Reshaping a nanobody against an Xre family antitoxin

The target is an Xre family protein from Bacillota, the antitoxin component of a toxin-antitoxin system, possibly represented here by a single domain: MRLDLLNEKIKESGKTMVHLANAVGITREAFYKKLSGEFEFKLSEMNALVEDLRLTKEERDKIFFNEDSE

The starting binder is a nanobody of 121 residues: QVQLVESGGGLVQPGGSLRLSCAASGISFRVLQGGWYRQAPGKQRELVARSLIFRGPYYADSVKGRFTISRDNDKSTVYLQMNSLKPEDTAVYYCNIIYINRETDRMEDSWGQGTQVTVSS

In silico complex, binder last:
Amino acid sequence: MRLDLLNEKIKESGKTMVHLANAVGITREAFYKKLSGEFEFKLSEMNALVEDLRLTKEERDKIFFNEDSE
Amino acid sequence: QVQLVESGGGLVQPGGSLRLSCAASGISFRVLQGGWYRQAPGKQRELVARSLIFRGPYYADSVKGRFTISRDNDKSTVYLQMNSLKPEDTAVYYCNIIYINRETDRMEDSWGQGTQVTVSS
Repeated sequence: MRLDLLNEKIKESGKTMVHLANAVGITREAFYKKLSGEFEFKLSEMNALVEDLRLTKEERDKIFFNEDSE
Repeated sequence: QVQLVESGGGLVQPGGSLRLSCAASGISFRVLQGGWYRQAPGKQRELVARSLIFRGPYYADSVKGRFTISRDNDKSTVYLQMNSLKPEDTAVYYCNIIYINRETDRMEDSWGQGTQVTVSS
């Protein structure tokens, strides 16, 4: 999973952390811990981000379903 | 909002060492990621090292085993220890951080102004 690519999309969106956490269905602190890499996103949380951020299939696949390219 | 102050660059001989520092300051923020990039004349900027809080570190192949990224836990300072320097490491080195601005509740990034590293015999 490419957290760096996800962070770029979130940055570009201009959306608040509280907005995104609500869309994902978790607390803002839990969302931060997943963005920092402490915990992994669940599939339902990934799908919520894809919908809220309006990611294309290509973007979704690169971010969430790519092997670690770091 | 968040300002980055880079230091530690300079002129060294091949085989030498330098330690780069990048101190972040501002109103209120939460760091997610720190990284170092470099750009040599006539080349595109390239990733050197990156570390998320709980993932990484990640290094470019050309520096692996020679460079170490680290950070201060209670300070938003990112370091790059550069050992066994080679002429091909000559570049302007830039710090980047990605953070949450606690006043806006939004994700933002900042770049340093760059510090020159020159490795010559």

The site on the target includes an early helical stretch (L3, D4, N7, E8, I10, K11), a loop at G14 to T16 that leads into M17 and V18, and a later helix (R28, E29, Y32, L35, S36) that runs out into a loop at G37 to E40. The binder meets it with all three of its variable loops, CDR1, CDR2 and CDR3. Numbering is sequential along each chain and follows no antibody scheme.

All structures and binding effects here are computed estimates that only experiment could confirm. Each step makes one or more swaps in the parent sequence, the best design so far, and is compared with it.

The first step is I100W, in CDR3. This form of the binder is predicted to grip the target far less tightly. The original isoleucine rests against the target's M17 and Y32, whereas the tryptophan variant has no reliable modelled pose. The likely inference is that a bulky double ring does not fit between these side chains.

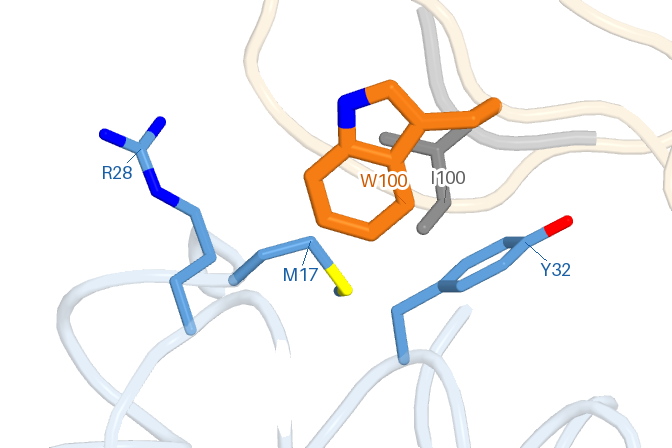
I100W, overlaid on the parent's pose near target M17, R28 and Y32, with the old side chain gray, the new one orange and target residues blue. Each close-up shows one of several predicted models, with close polar atoms joined by dashes; a bond that most other predictions lack is treated as absent in the text.

The second step is D109Y, also in CDR3. In terms of binding the target, it presumably makes the binder much inferior to the parent sequence. The aspartate lies against the target's K11 and forms a salt bridge, a pairing of opposite charges, with it. Tyrosine is neutral and much larger, and again no dependable pose emerges, so either the lost charge or the added bulk could be responsible.

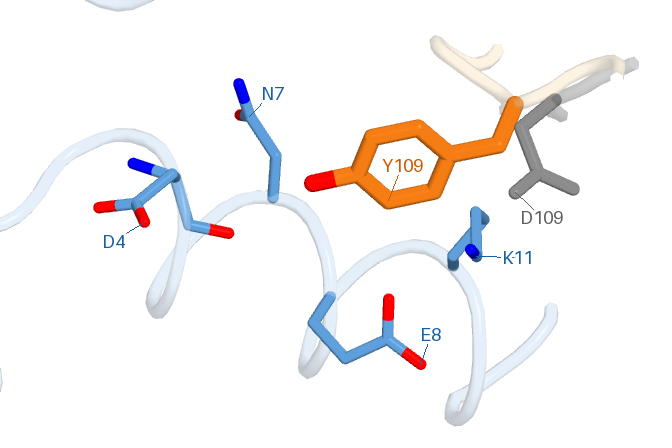
D109Y, overlaid on the parent's pose near target D4, N7, E8 and K11.

The third step, Y58G in CDR2, is expected to render the binder neither more nor less potent at binding the target. The tyrosine has no stable contact in this parent, and the glycine only grazes the target's E70. Removing the ring seems to cost little here, but with no gain, Y58 stays.

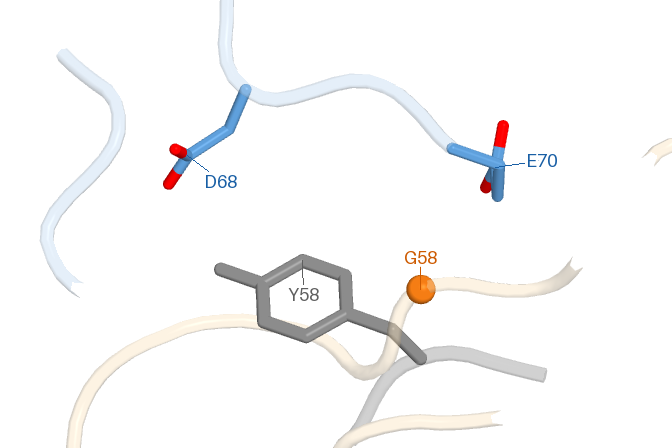
Y58G, with target D68 and E70.

The fourth step combines R30N/R55L/Y58D/D105E. This form is predicted to hold the target much more weakly. In CDR1, N30 gives up the arginine's salt bridge to target E29 and its packing on target Y32. In CDR2, L55 no longer lies against target L3 and G37, while position 58 remains out of contact.

The change at binder position 105 in CDR3 shows what a single extra carbon can mean. Aspartate packs on target T16 and M17, hydrogen bonds to the backbone of M17 and V18, and pairs with R28. Glutamate keeps the salt bridge and the backbone-to-backbone bond with M17 but loses the rest, probably because it reaches too far. Binder M107 also parts from target M17. With so many losses together, no one swap can be blamed.

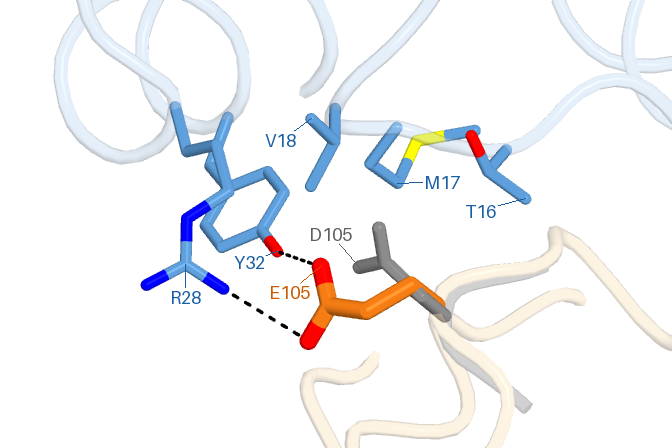
D105E, with target T16, M17, V18, R28 and Y32.

The fifth step is V31F/I53H/D105V/R106H. For target binding, it presumably leaves the binder far behind the parent sequence. In the parent, V31 brushes target Y32, I53 rests on target S36, and R106 lies on target T16 while hydrogen bonding to the backbone of G14. Valine at 105 cannot supply the aspartate's charge or side-chain hydrogen bonds, which may matter, but the variant has no trustworthy pose from which to judge.

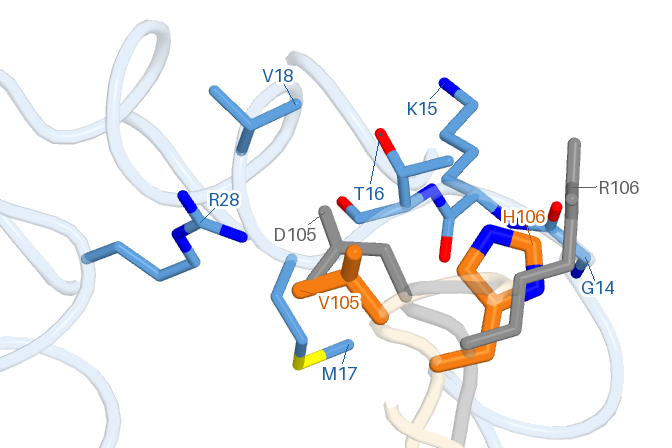
D105V and R106H, overlaid on the parent's pose near target G14 to V18 and R28.

The sixth step, R30L/Y58R/D105Y/E108R, renders the binder less potent in the prediction. L30 still packs on target Y32 but cannot pair with E29. Y105 lies against target V18 and R28, trading the salt bridge for a hydrogen bond and losing the aspartate's side-chain bonds to the backbone. R58 gains a salt bridge to target D68 but sits close to the similarly charged R2, and position 108 only skims target K11 either way. The new contacts apparently fail to repay the lost ones.

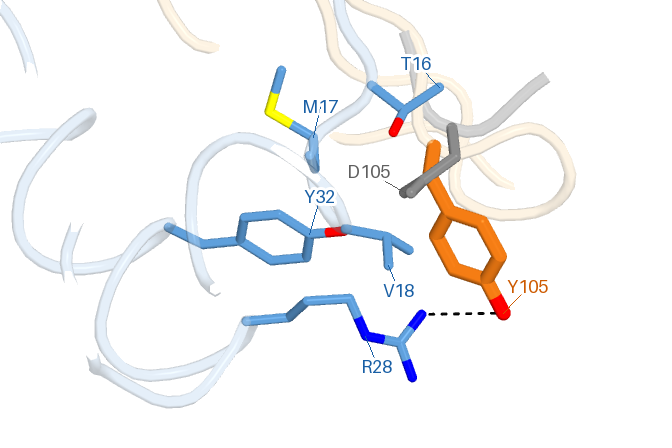
D105Y, with target T16, M17, V18, R28 and Y32.

The seventh step is R50T/L52I/F54Y/I100V. This form is predicted to grip the target more tightly, and it becomes the parent sequence. In CDR2, T50 replaces a salt bridge to target D4 with a hydrogen bond from a much shorter side chain. I52 reaches target D4 and S36 as well as L3, which the leucine already touched. Y54 keeps the phenylalanine's backbone bond to target S36 and its packing along S36 to E38. V100 still meets target M17 and Y32, although binder R30 slips off Y32. The wider reach of I52 is a plausible source of the gain, but the credit belongs to the group.

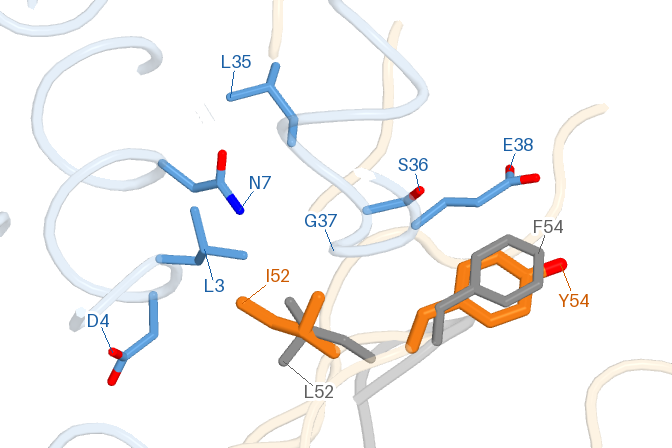
F54Y and L52I, with target L3, D4, N7 and L35 to E38.

The eighth step is M107I, in CDR3. In terms of binding the target, it presumably makes the binder superior to the parent sequence, and it is carried forward. Isoleucine keeps the methionine's packing on target I10, K11 and M17 but lets go of N7. Meanwhile, in CDR1, R30 returns to target Y32 and V31 gains a backbone hydrogen bond with it. A stiffer, branched side chain may suit this largely nonpolar patch and let the whole binder seat better.

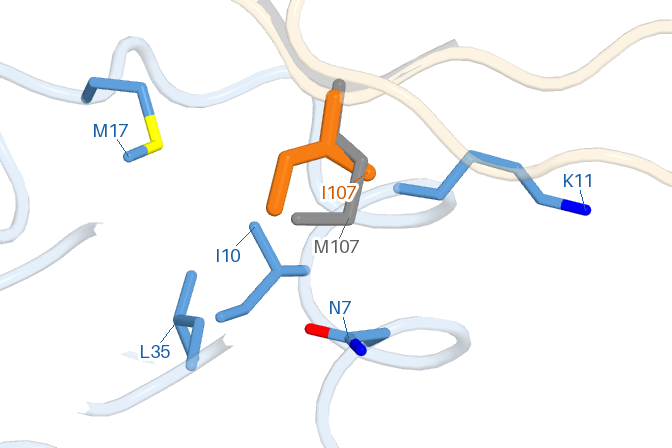
M107I, with target N7, I10, K11, M17 and L35.

The ninth step, Q33M in CDR1, is predicted to render the binder far less potent. In the parent, the glutamine packs on target D4 and hydrogen bonds to N7. Methionine is of similar size and keeps the packing, but has no amide to make that bond. Binder I98 gains contact with target E8, which does not compensate. This spot appears to need a polar partner.

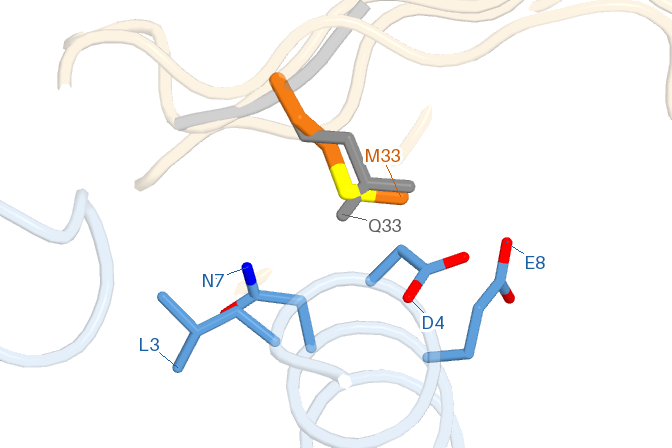
Q33M, with target L3, D4, N7 and E8.

The tenth step is I52Y. This form is expected to grip the target much less tightly. Tyrosine stays on target L3 and D4 and even hydrogen bonds to D4, but it loses S36, and binder T50 loses its hold on D4 altogether. The large ring seems to buy its new bond at a neighbour's expense.

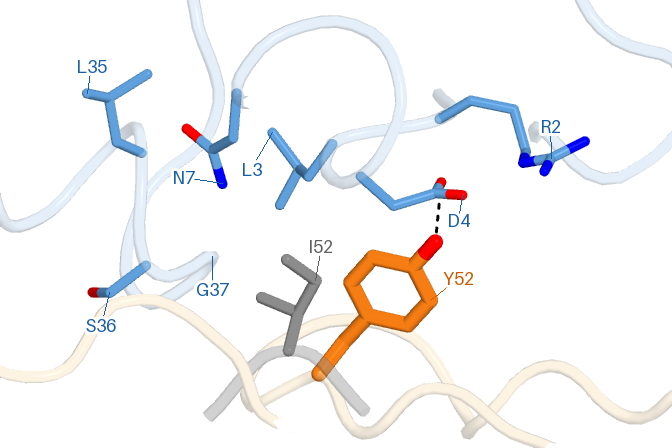
I52Y, with target R2, L3, D4, N7 and L35 to G37.

The eleventh step is L32Q/I52M/Y58D/I98L. As a binder of the target, the result is presumably far inferior to the parent sequence. The binder's L32 packs on the target's Y32, L35 and S36, a mostly nonpolar surface that the polar glutamine only skims. M52 loses target S36, and D58 loses the contact with target R2 that Y58 makes in this parent. Binder V31, T50 and I53 also shed contacts. L98 adds target E8 and I107 picks up target N7, but CDR1 and CDR2 look broadly loosened.

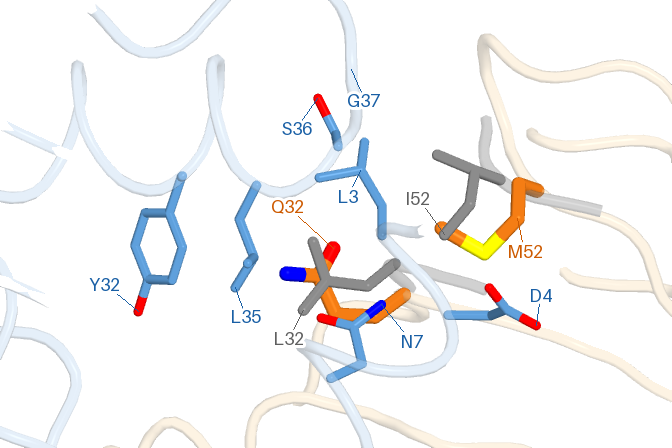
I52M and L32Q, with target L3, D4, N7, Y32 and L35 to G37.

The twelfth step takes I52M alone. It renders the binder much less potent by computation, so this swap could by itself account for a loss as large as the previous one. Methionine keeps target L3 and D4 but misses S36, as leucine and tyrosine did. Isoleucine's branch close to the backbone may be what lets it span both helices.

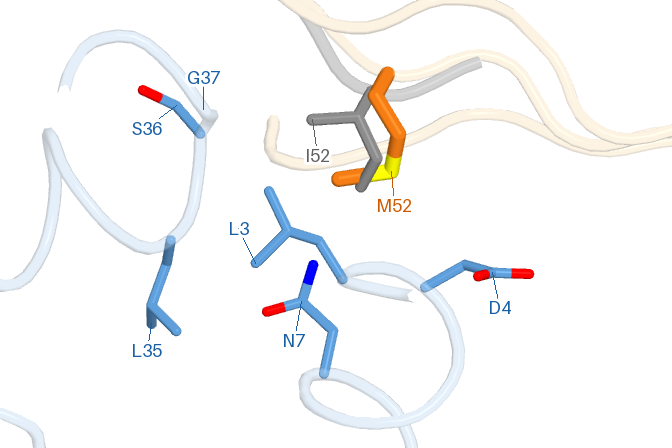
I52M, with target L3, D4, N7 and L35 to G37.

The thirteenth step is T50K/Y58D/Y59R/D105Y. This form is predicted to hold the target far less firmly. K50 makes a salt bridge to target D4 but brings its positive charge near target R2. D58 loses R2, and position 59 makes no lasting contact before or after. Y105 again gives up the salt bridge to target R28 and the side-chain bonds to the backbone, and binder Q33 loses its bond to target N7. Any of these costs may contribute.

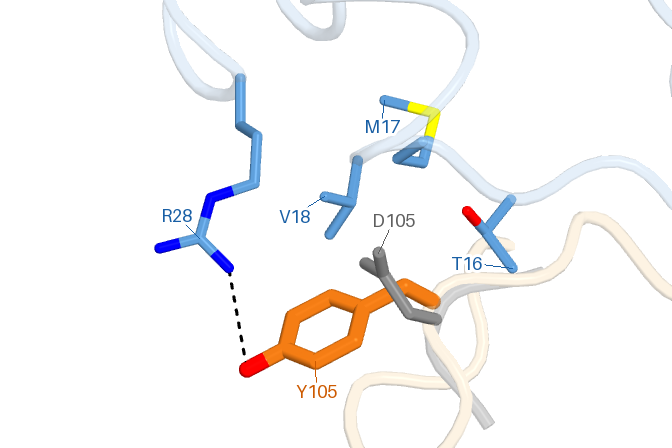
D105Y, with target T16, M17, V18 and R28.

The fourteenth step is Q33M/T50R/I53V/E103D. It presumably leaves the binder inferior to the parent sequence at binding the target. M33 again lacks the bond to target N7, and R50, like the lysine, pairs with target D4 while approaching R2. The shorter V53 scarcely reaches target S36, and position 103 stays clear of the target. The drop is smaller than for Q33M alone, which the contacts do not clearly explain.

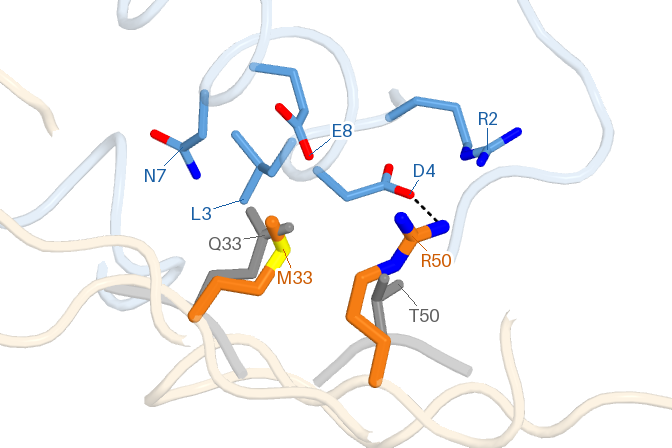
Q33M and T50R, with target R2, L3, D4, N7 and E8.

The fifteenth step, T50Y/R55T/Y58L/D109S, is expected to render the binder far less potent. Y50 preserves the threonine's contacts with target D4, but the other new side chains fall short. T55 loses the arginine's packing on target L3 and G37 and its hydrogen bond to the G37 backbone. L58 only brushes target R2. S109 escapes the aspartate's closeness to the negative target E8 but forfeits the salt bridge to K11. Lost reach and lost charge pairing probably add up.

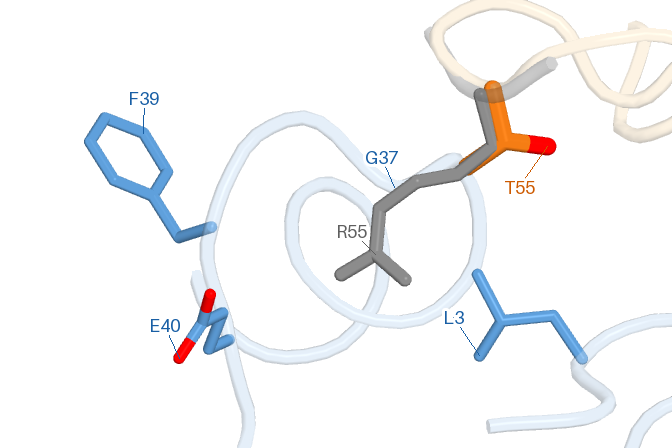
R55T, with target L3, G37, F39 and E40.

The sixteenth step is Q33M/Y58H/V100I/I107V. This form is predicted to grip the target less tightly. M33 loses the bond to target N7, the smaller V107 no longer reaches target M17, and binder V31 loses its backbone bond to target Y32. I100 makes the same contacts as valine. H58 adds a hydrogen bond to target R2, while binder L32 and I98 gain target N7 and E8 respectively. These gains may soften the cost of Q33M, though their share cannot be separated.

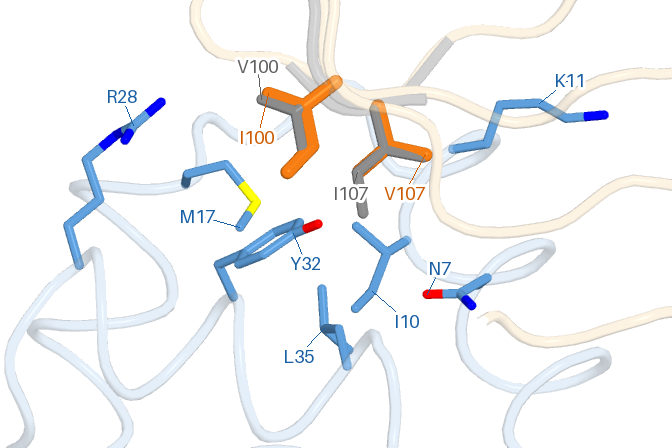
I107V and V100I, with target N7, I10, K11, M17, R28, Y32 and L35.

The best design overall is the one from the eighth step, carrying R50T/L52I/F54Y/I100V/M107I. It is predicted to bind better than the starting nanobody, with a confidently modelled interface. Its sequence is: QVQLVESGGGLVQPGGSLRLSCAASGISFRVLQGGWYRQAPGKQRELVATSIIYRGPYYADSVKGRFTISRDNDKSTVYLQMNSLKPEDTAVYYCNIIYVNRETDRIEDSWGQGTQVTVSS

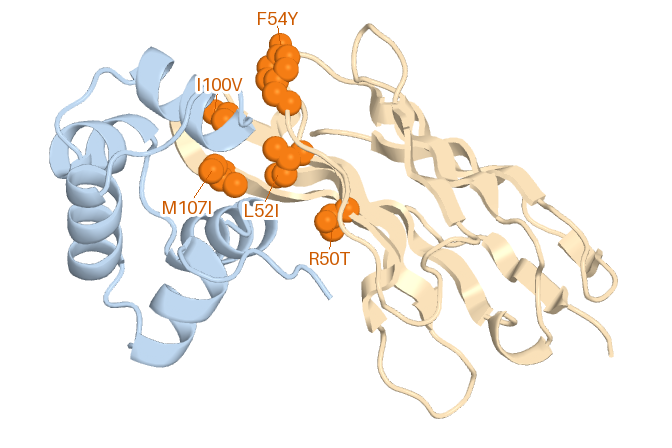
The final complex, with the target pale blue, the binder pale orange and the side chains that differ from the start as orange spheres.

Against this target, the predictions favor compact, branched nonpolar side chains at the packing positions. The clearest cases are isoleucine at binder position 52, spanning target L3, D4 and S36, and isoleucine at 107, on target I10, K11 and M17. Valine or isoleucine suits position 100, against target M17 and Y32. Around these, the binder's L32, I53 and Y54 cover the end of the later helix and the loop beyond it.

The predictions also favor well-matched polar partners: the binder's Q33 for target N7, and its D109 for target K11. On the weaker evidence of combined swaps, they favor binder D105 for target R28 and the backbone at M17 and V18, R30 for target E29, R55 for target G37, and a neutral T50 for target D4, where a positive charge can come close to R2. The swaps to avoid are large rings at binder positions 52, 100 and 109, methionine at 33 or 52, and probably any that gives up an established salt bridge or backbone bond merely to add contact elsewhere.